The nanobody in these designs covers a largely helical face of a pectinesterase inhibitor domain-containing protein from Actinidia, the kiwifruit genus. The surface has acidic side chains and a loop toward one end, a nonpolar stretch in the middle, and a lysine toward the other end.

Target sequence: MTIRATSEHTKLAISMASKITTNSETASQLASIVGDCKDSYIDALDNLKEMMNALPSRDVGIMNSMLSAAIMDFSDCDDEFSGLNSPLLEFDAKLTKMTSNGLALIKLWSFIVVEVHIGC

Starting nanobody: QVQLVESGGGLVQAEGSLRLSCLVSGDTSSVILLGWYRQAPGKQREFVARIDDQGGTKYADSVRGRFTISKDNSKKTLYLQMGSLQPEDTAVYYCRLLGIGDYWGQGTQVTVSS

The predicted pose of the binder on its target:
Amino acid sequence: MTIRATSEHTKLAISMASKITTNSETASQLASIVGDCKDSYIDALDNLKEMMNALPSRDVGIMNSMLSAAIMDFSDCDDEFSGLNSPLLEFDAKLTKMTSNGLALIKLWSFIVVEVHIGC
Amino acid sequence: QVQLVESGGGLVQAEGSLRLSCLVSGDTSSVILLGWYRQAPGKQREFVARIDDQGGTKYADSVRGRFTISKDNSKKTLYLQMGSLQPEDTAVYYCRLLGIGDYWGQGTQVTVSS
Repeated sequence: MTIRATSEHTKLAISMASKITTNSETASQLASIVGDCKDSYIDALDNLKEMMNALPSRDVGIMNSMLSAAIMDFSDCDDEFSGLNSPLLEFDAKLTKMTSNGLALIKLWSFIVVEVHIGC
Repeated sequence: QVQLVESGGGLVQAEGSLRLSCLVSGDTSSVILLGWYRQAPGKQREFVARIDDQGGTKYADSVRGRFTISKDNSKKTLYLQMGSLQPEDTAVYYCRLLGIGDYWGQGTQVTVSS
């Protein structure tokens, strides 16, 4: 399941962010930005969990909202670096793509469900 | 498919103003974020401003108070109003659409002379 894989990869990103922020040799500016990214990743995990909780009821509105919120969380991390070299750049790029793929599947699923319902 | 076309770049004196436009064409039903990024020669592309589908905005610290992002959904156009321009604002400015897909325009050059 693509969203479950996205959640697992977000946990890896949180682990990397924790290693950076707790390393005593990390510069304070980098540790602060990476700490903000860690908070964004935790929020993204919560959003992905909420999305998955909406799967049994197929609440497309909630699923779209939660995946969009997760994409915003990953974008927030990237944007905090603002021209700096981000140690989380590849995590953010992959997580964003995985989440966007999830949105594409939900949109396709919603279109198919609407077509079947209307055609019946 | 989404296409993004920037316009409005050019040469301007320090303390001047410019308005950048980004015309969005194609399927816009799944837009999450629209944003402006810039890249100066020899530097990494950096975030400038973004606007989400609820109208919430975010700005880089270096431009806050001087730049304003906005959108006109009826014209499918994203704007960046740039005021109090300084030589360090010189860059190629890129429009970005993030949603189902991550799309970038070709960029428009902004040059601020002192």

Residues are numbered sequentially along each chain, without an antibody numbering scheme. Each design is compared with the template, the best design so far. All structures are computed, and every effect on binding is a prediction from a model's rating of the interface, with nothing measured.

## Design 1: CDR1 and CDR3

Q: What does S30G+I100Q+G101L do to the starting nanobody?

A: It is predicted to impair binding severely. In the template, binder I100 lies against target L103 and A104, while S30 and G101 only graze target K107 and S100, respectively. The variant has no reliable docking position. Putting polar glutamine on a nonpolar patch may hurt, but the three edits cannot be separated.

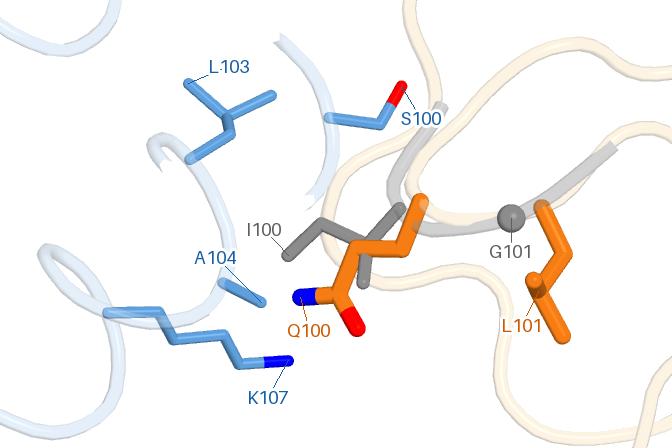
I100Q and G101L near target S100, L103, A104 and K107, with old side chains gray, new ones orange and target residues blue. These views use one predicted model apiece and draw its polar contacts as dashes; some don't hold up in repeat predictions, and the text doesn't count them.

## Design 2: CDR2 and CDR3

Q: How does R50Y+I100M fare?

A: It is far inferior by the score. Binder R50 forms a salt bridge with target D76, which neutral tyrosine cannot reproduce. Methionine keeps position 100 nonpolar but changes its shape. The model cannot place this variant with confidence, and either edit could be responsible.

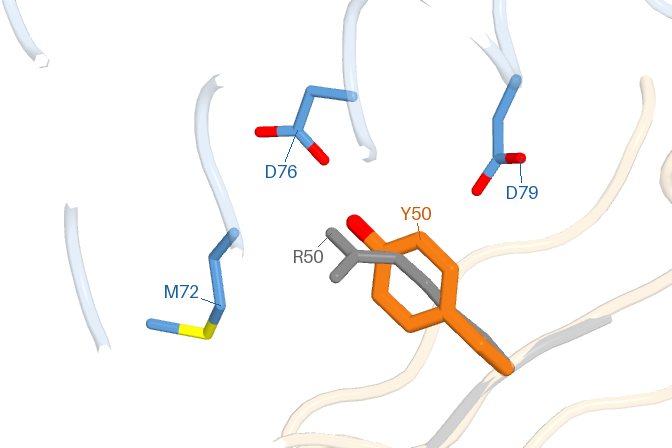
R50Y laid onto the earlier design's pose, with target M72, D76 and D79.

## Design 3: positions 33 and 54

Q: What follows from L33A+Q54D?

A: Predicted binding is impaired. Binder A33 still touches target M72, as leucine did, and position 54 has no stable contact before or after. Elsewhere, binder D27 loses its salt bridge to target K107, D52 leaves M72, and G99 loses its backbone hydrogen bond to S100. Binder Q44 and R50 gain packing against target N85 and M72, respectively. These scattered changes suggest the nanobody sits a little differently.

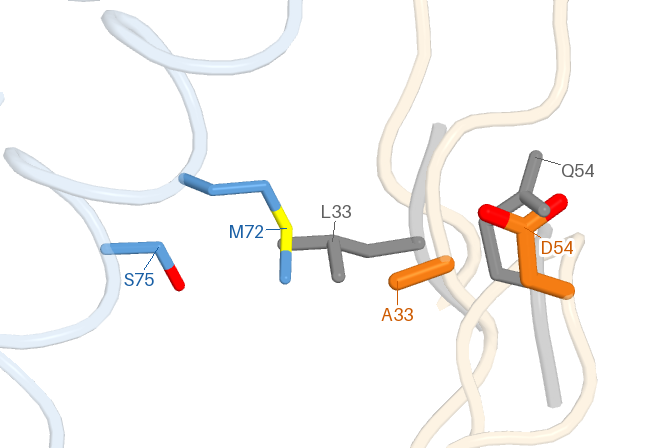
L33A and Q54D, shown with target M72 and S75.

## Design 4: position 98

Q: What happens with L98Y alone?

A: This edit is predicted to impair binding greatly. Binder L98 rests against target I71, a pairing of two aliphatic side chains. With tyrosine, no dependable complex emerges, perhaps because a rigid ring with a polar tip fits that space poorly.

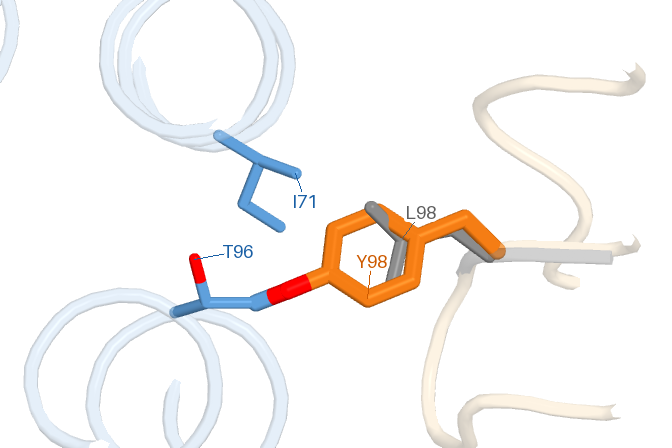
L98Y beside target I71 and T96.

## Design 5: positions 50, 99 and 100

Q: How does R50Y+G99P+I100V compare?

A: By the score it is much inferior, and its placement is uncertain. Tyrosine again removes the charge that pairs with target D76. Proline constrains the binder backbone where G99 hydrogen-bonds to target S100, and valine shortens the side chain facing target L103 and A104. Any of these could contribute.

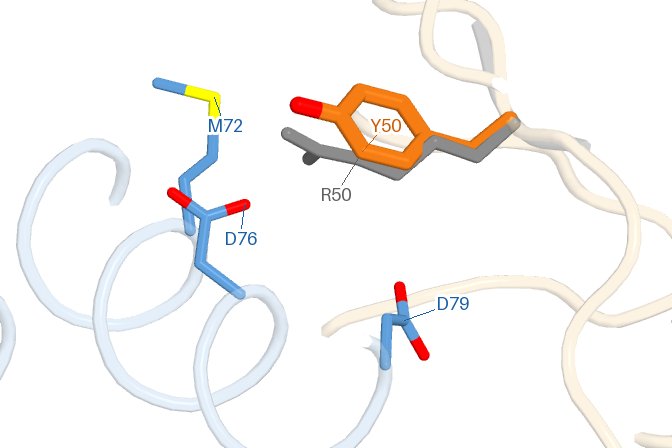
R50Y overlaid on the earlier design's pose, near target M72, D76 and D79.

## Design 6: all three CDRs

Q: What is the effect of I32L+K58R+I100R?

A: The prediction is sharply impaired binding, with no trustworthy arrangement of the two chains. In the template, binder I32 contacts target S68, I71 and L103, and K58 forms salt bridges with target D76 and E80. Those two edits preserve chemical character. I100R brings a positive charge to a nonpolar patch near target K107, making it a plausible but unproven cause.

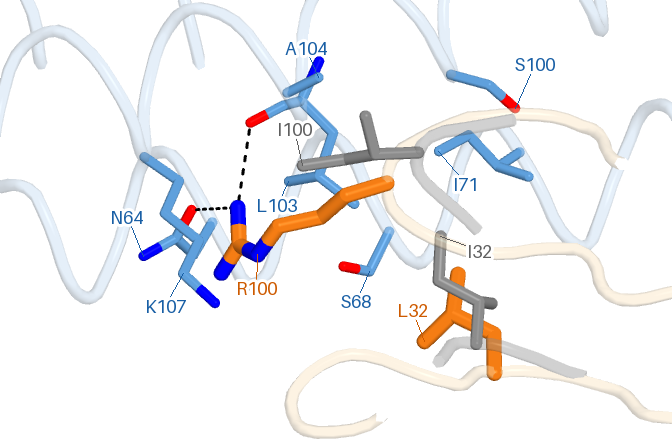
I100R and I32L among target N64, S68, I71, S100, L103, A104 and K107.

## Design 7: positions 29 and 30

Q: What does S29D+S30Q do in CDR1?

A: It is inferior by the score. Binder S29 hydrogen-bonds to target K107. Aspartate might be expected to form a salt bridge there, yet D29 only brushes the lysine. Binder Q30 swaps serine's faint contact with K107 for faint ones with target N64 and L103. A hydrogen bond is thus lost with little in return.

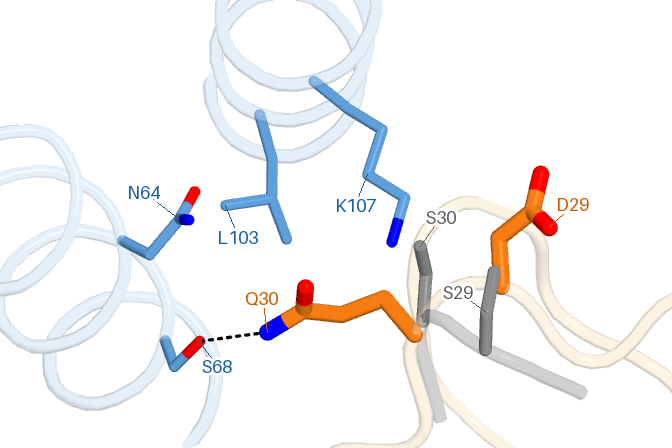
S30Q and S29D near target N64, S68, L103 and K107.

## Design 8: position 52

Q: How does the interface respond to D52F?

A: Binding is predicted to be heavily impaired. Binder D52 sits against target M72, and phenylalanine is often a good partner for methionine. Here, though, the model finds no convincing fit. The ring may be too large, or aspartate may help shape CDR2; the contacts do not settle it.

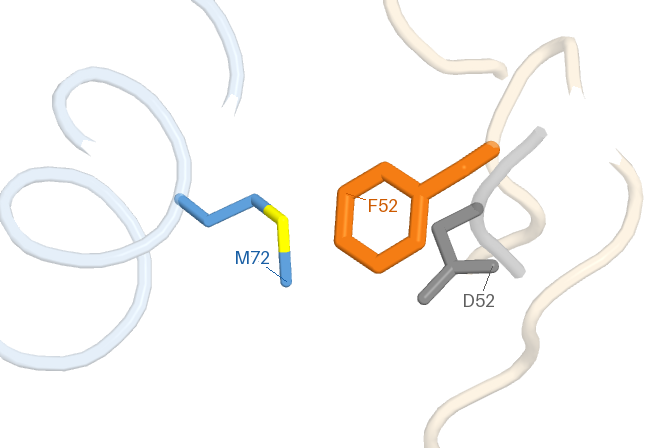
D52F next to target M72.

## Design 9: a stretch of CDR3

Q: What comes of L98G+G99F+I100V?

A: The design is far inferior by the score and has no well-defined bound position. It removes the binder side chain that meets target I71, adds a ring where glycine's backbone bonds to target S100, and trims the side chain over L103 and A104. Three neighboring contacts are at stake, so no single edit can be blamed.

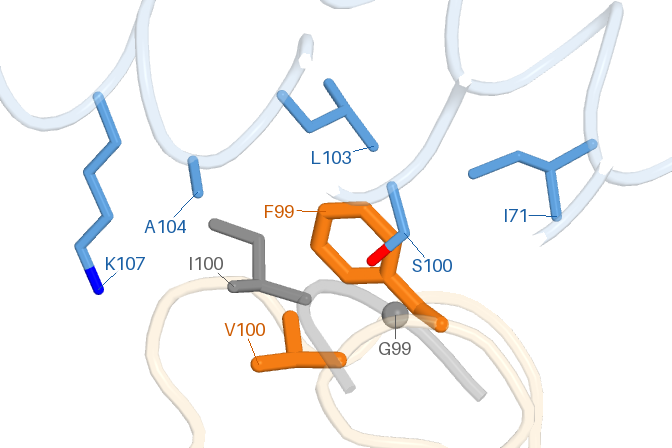
G99F and I100V laid onto the earlier design's pose, with target I71, S100, L103, A104 and K107.

## Design 10: position 100

Q: What does I100H do by itself?

A: It is predicted to impair binding strongly, leaving the docking unresolved. Binder I100 offers a branched hydrocarbon surface to target L103 and A104, and histidine's flat, polar ring is probably a poor substitute. As a lone edit, it shows that this position is sensitive in its own right.

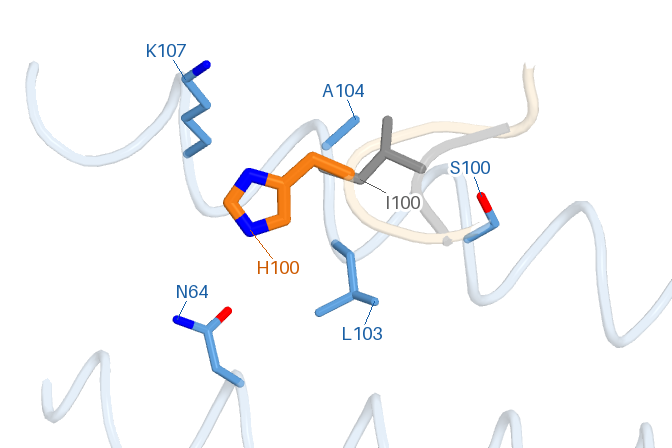
I100H with target N64, S100, L103, A104 and K107.

## Design 11: position 32

Q: How does I32H turn out?

A: It is much inferior by the score. Binder I32 nestles among target S68, I71 and L103, a mostly nonpolar setting. The histidine variant cannot be placed reliably, which suggests its ring is too bulky or too polar for this site.

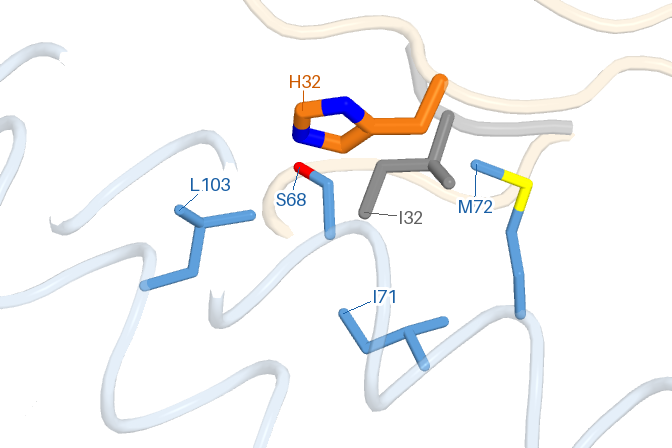
I32H facing target S68, I71, M72 and L103.

## Design 12: position 32 again

Q: And what about I32V?

A: This edit is predicted to improve binding. Binder V32 keeps the contacts with target S68 and I71 but no longer reaches L103. Valine retains isoleucine's branched, nonpolar character with one carbon fewer, so it may seat more comfortably, though the contacts alone do not explain the gain. I32V is carried forward in the template.

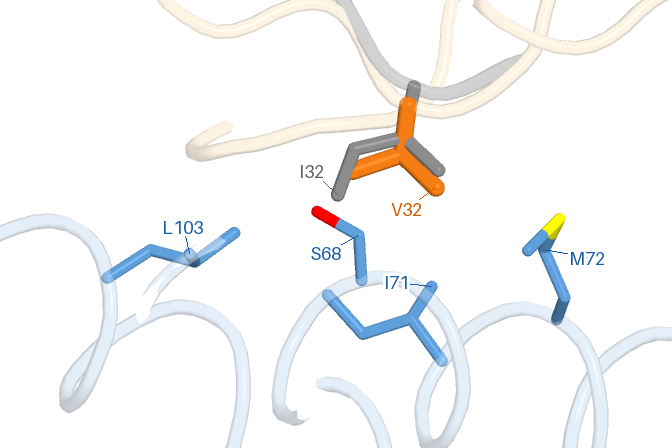
I32V facing target S68, I71, M72 and L103.

## Design 13: positions 33 and 100

Q: What does L33I+I100N do to the new template?

A: Predicted binding is greatly impaired. Binder I33 still meets target M72, but N100 touches only A104, giving up L103. Binder D27 also loses its salt bridge to target K107, while G101 gains a backbone hydrogen bond to S100. Lost nonpolar contact at position 100 is a likely factor, although L33I may contribute.

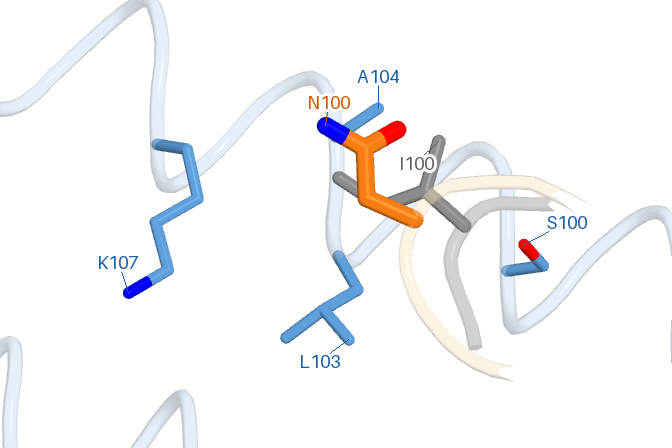
I100N near target S100, L103, A104 and K107.

## Design 14: positions 31 and 33

Q: Where does V31A+L33F land?

A: It is superior by the score. Binder F33 lies against target S75, where leucine met M72, and position 31 has no lasting contact either way. Binder V32 now reaches target M72 and I100 reaches K107, while R50 loses a hydrogen bond the template had to S75. The ring may fill the interface better, though V31A could act through loop shape. Both edits join the template.

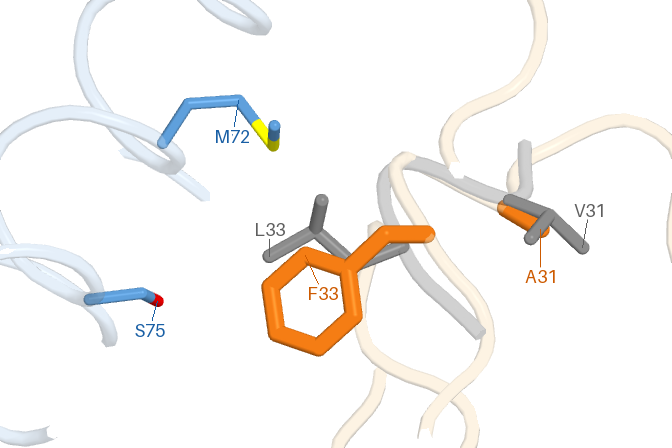
L33F and V31A, shown with target M72 and S75.

## Design 15: position 32 in the current template

Q: What is the result of V32T?

A: It is predicted to impair binding. Threonine is about the size of valine, with a hydroxyl in place of one methyl. Binder T32 gains a hydrogen bond to target S68 and still touches S68 and M72, but loses I71. Nonpolar contact appears to be worth more here than the added bond.

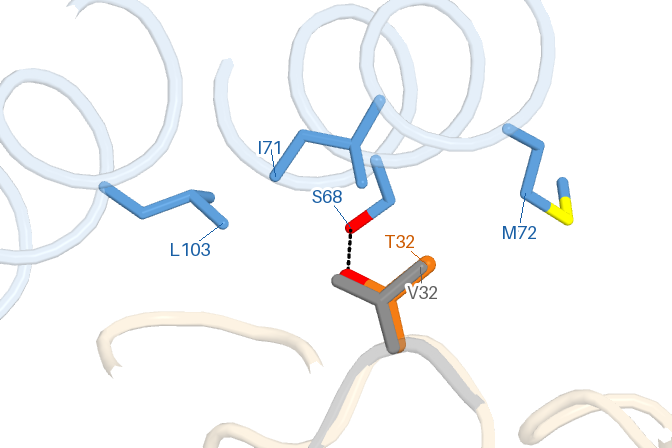
V32T among target S68, I71, M72 and L103.

## Design 16: positions 33, 52 and 98

Q: How does F33M+D52F+L98G perform?

A: It is far inferior by the score, with no credible docking. In the template, binder F33 meets target S75, D52 meets M72, and L98 meets I71 and T96. D52F was already very unfavorable alone, and glycine strips away the side chain at 98, so this says little about methionine at 33.

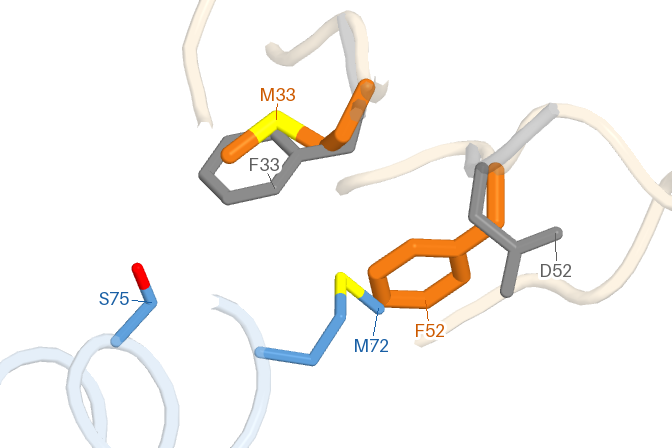
D52F and F33M overlaid on the earlier design's pose, with target M72 and S75.

## Design 17: positions 30 and 33

Q: What changes with S30Q+F33E?

A: Binding is predicted to be severely impaired. Binder Q30 makes fuller contact with target K107 than serine did, and E33 hydrogen-bonds to target S75. However, the glutamate puts a negative charge close to target D79, and binder L98 loses touch with T96. Repulsion and the missing ring are plausible causes, though S30Q is never tested alone.

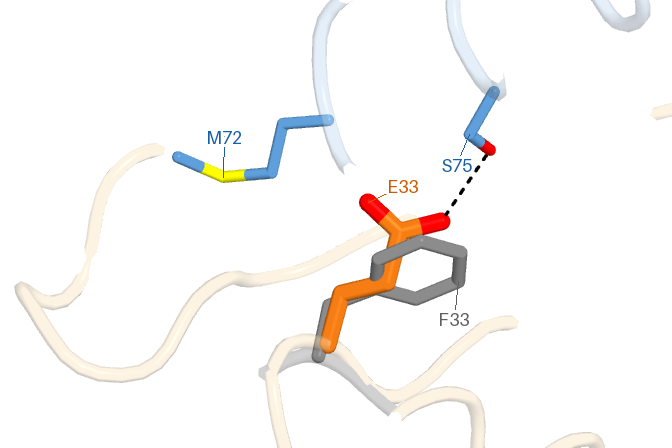
F33E beside target M72 and S75.

## Design 18: positions 30, 50 and 98

Q: What does S30W+R50K+L98M bring?

A: It is predicted to improve binding. Where serine only skimmed target K107, binder W30 spreads across N64, L103, I106 and K107. Binder K50 keeps arginine's salt bridge to target D76, adds another to D79, hydrogen-bonds to S75 and touches M72. M98 preserves leucine's contacts with target I71 and T96.

Elsewhere, binder G101 gains a backbone hydrogen bond to target S100 and K58 gains packing against D76, while the S29 bond to K107 and the K58 bridge to E80 disappear. Broader nonpolar coverage and better charge pairing may both help, but neither is isolated. All three edits are kept.

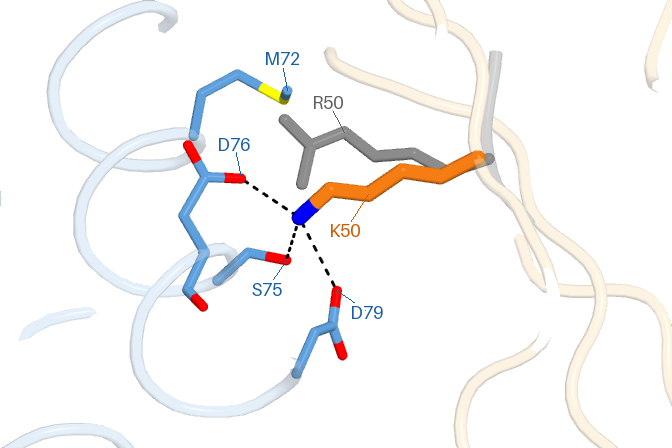
R50K with target M72, S75, D76 and D79.

## What the predictions favor

Design 18 is the best overall. It carries S30W+V31A+I32V+L33F+R50K+L98M, is far superior to the starting nanobody by the score, and has a confidently predicted interface.

Final nanobody: QVQLVESGGGLVQAEGSLRLSCLVSGDTSWAVFLGWYRQAPGKQREFVAKIDDQGGTKYADSVRGRFTISKDNSKKTLYLQMGSLQPEDTAVYYCRLMGIGDYWGQGTQVTVSS

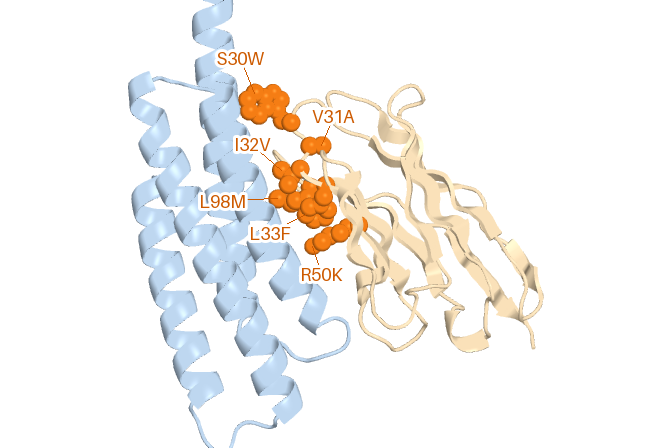
The whole final complex, with the target pale blue, the binder pale orange and side chains that differ from the start as orange spheres.

Over the middle of this surface, the predictions favor nonpolar side chains of the right size. Binder position 32 does best with small, branched valine against target S68, I71 and M72. Position 98 accommodates leucine or methionine against I71 and T96. Isoleucine at 100 covers L103 and A104, and every design replacing it fares far worse, though only histidine was tried alone. Rings appear useful at 30, over the L103 and I106 patch, and at 33, by M72 and S75, although both arrived with other edits.

Around that center, the favored design matches the target's charges. Binder K50 pairs with target D76 and D79, K58 with D76, and D27 with K107. Binder glycines 99 and 101 hydrogen-bond to target S100 through their backbones, while framework residues Y37, E46 and F47 cover target D79 and S82.

The predictions argue against polar replacements at binder positions 32 and 100, tyrosine at 98 and phenylalanine at 52. Less directly, they also discourage removing the positive charge at 50 or placing an acid at 33, close to target D79.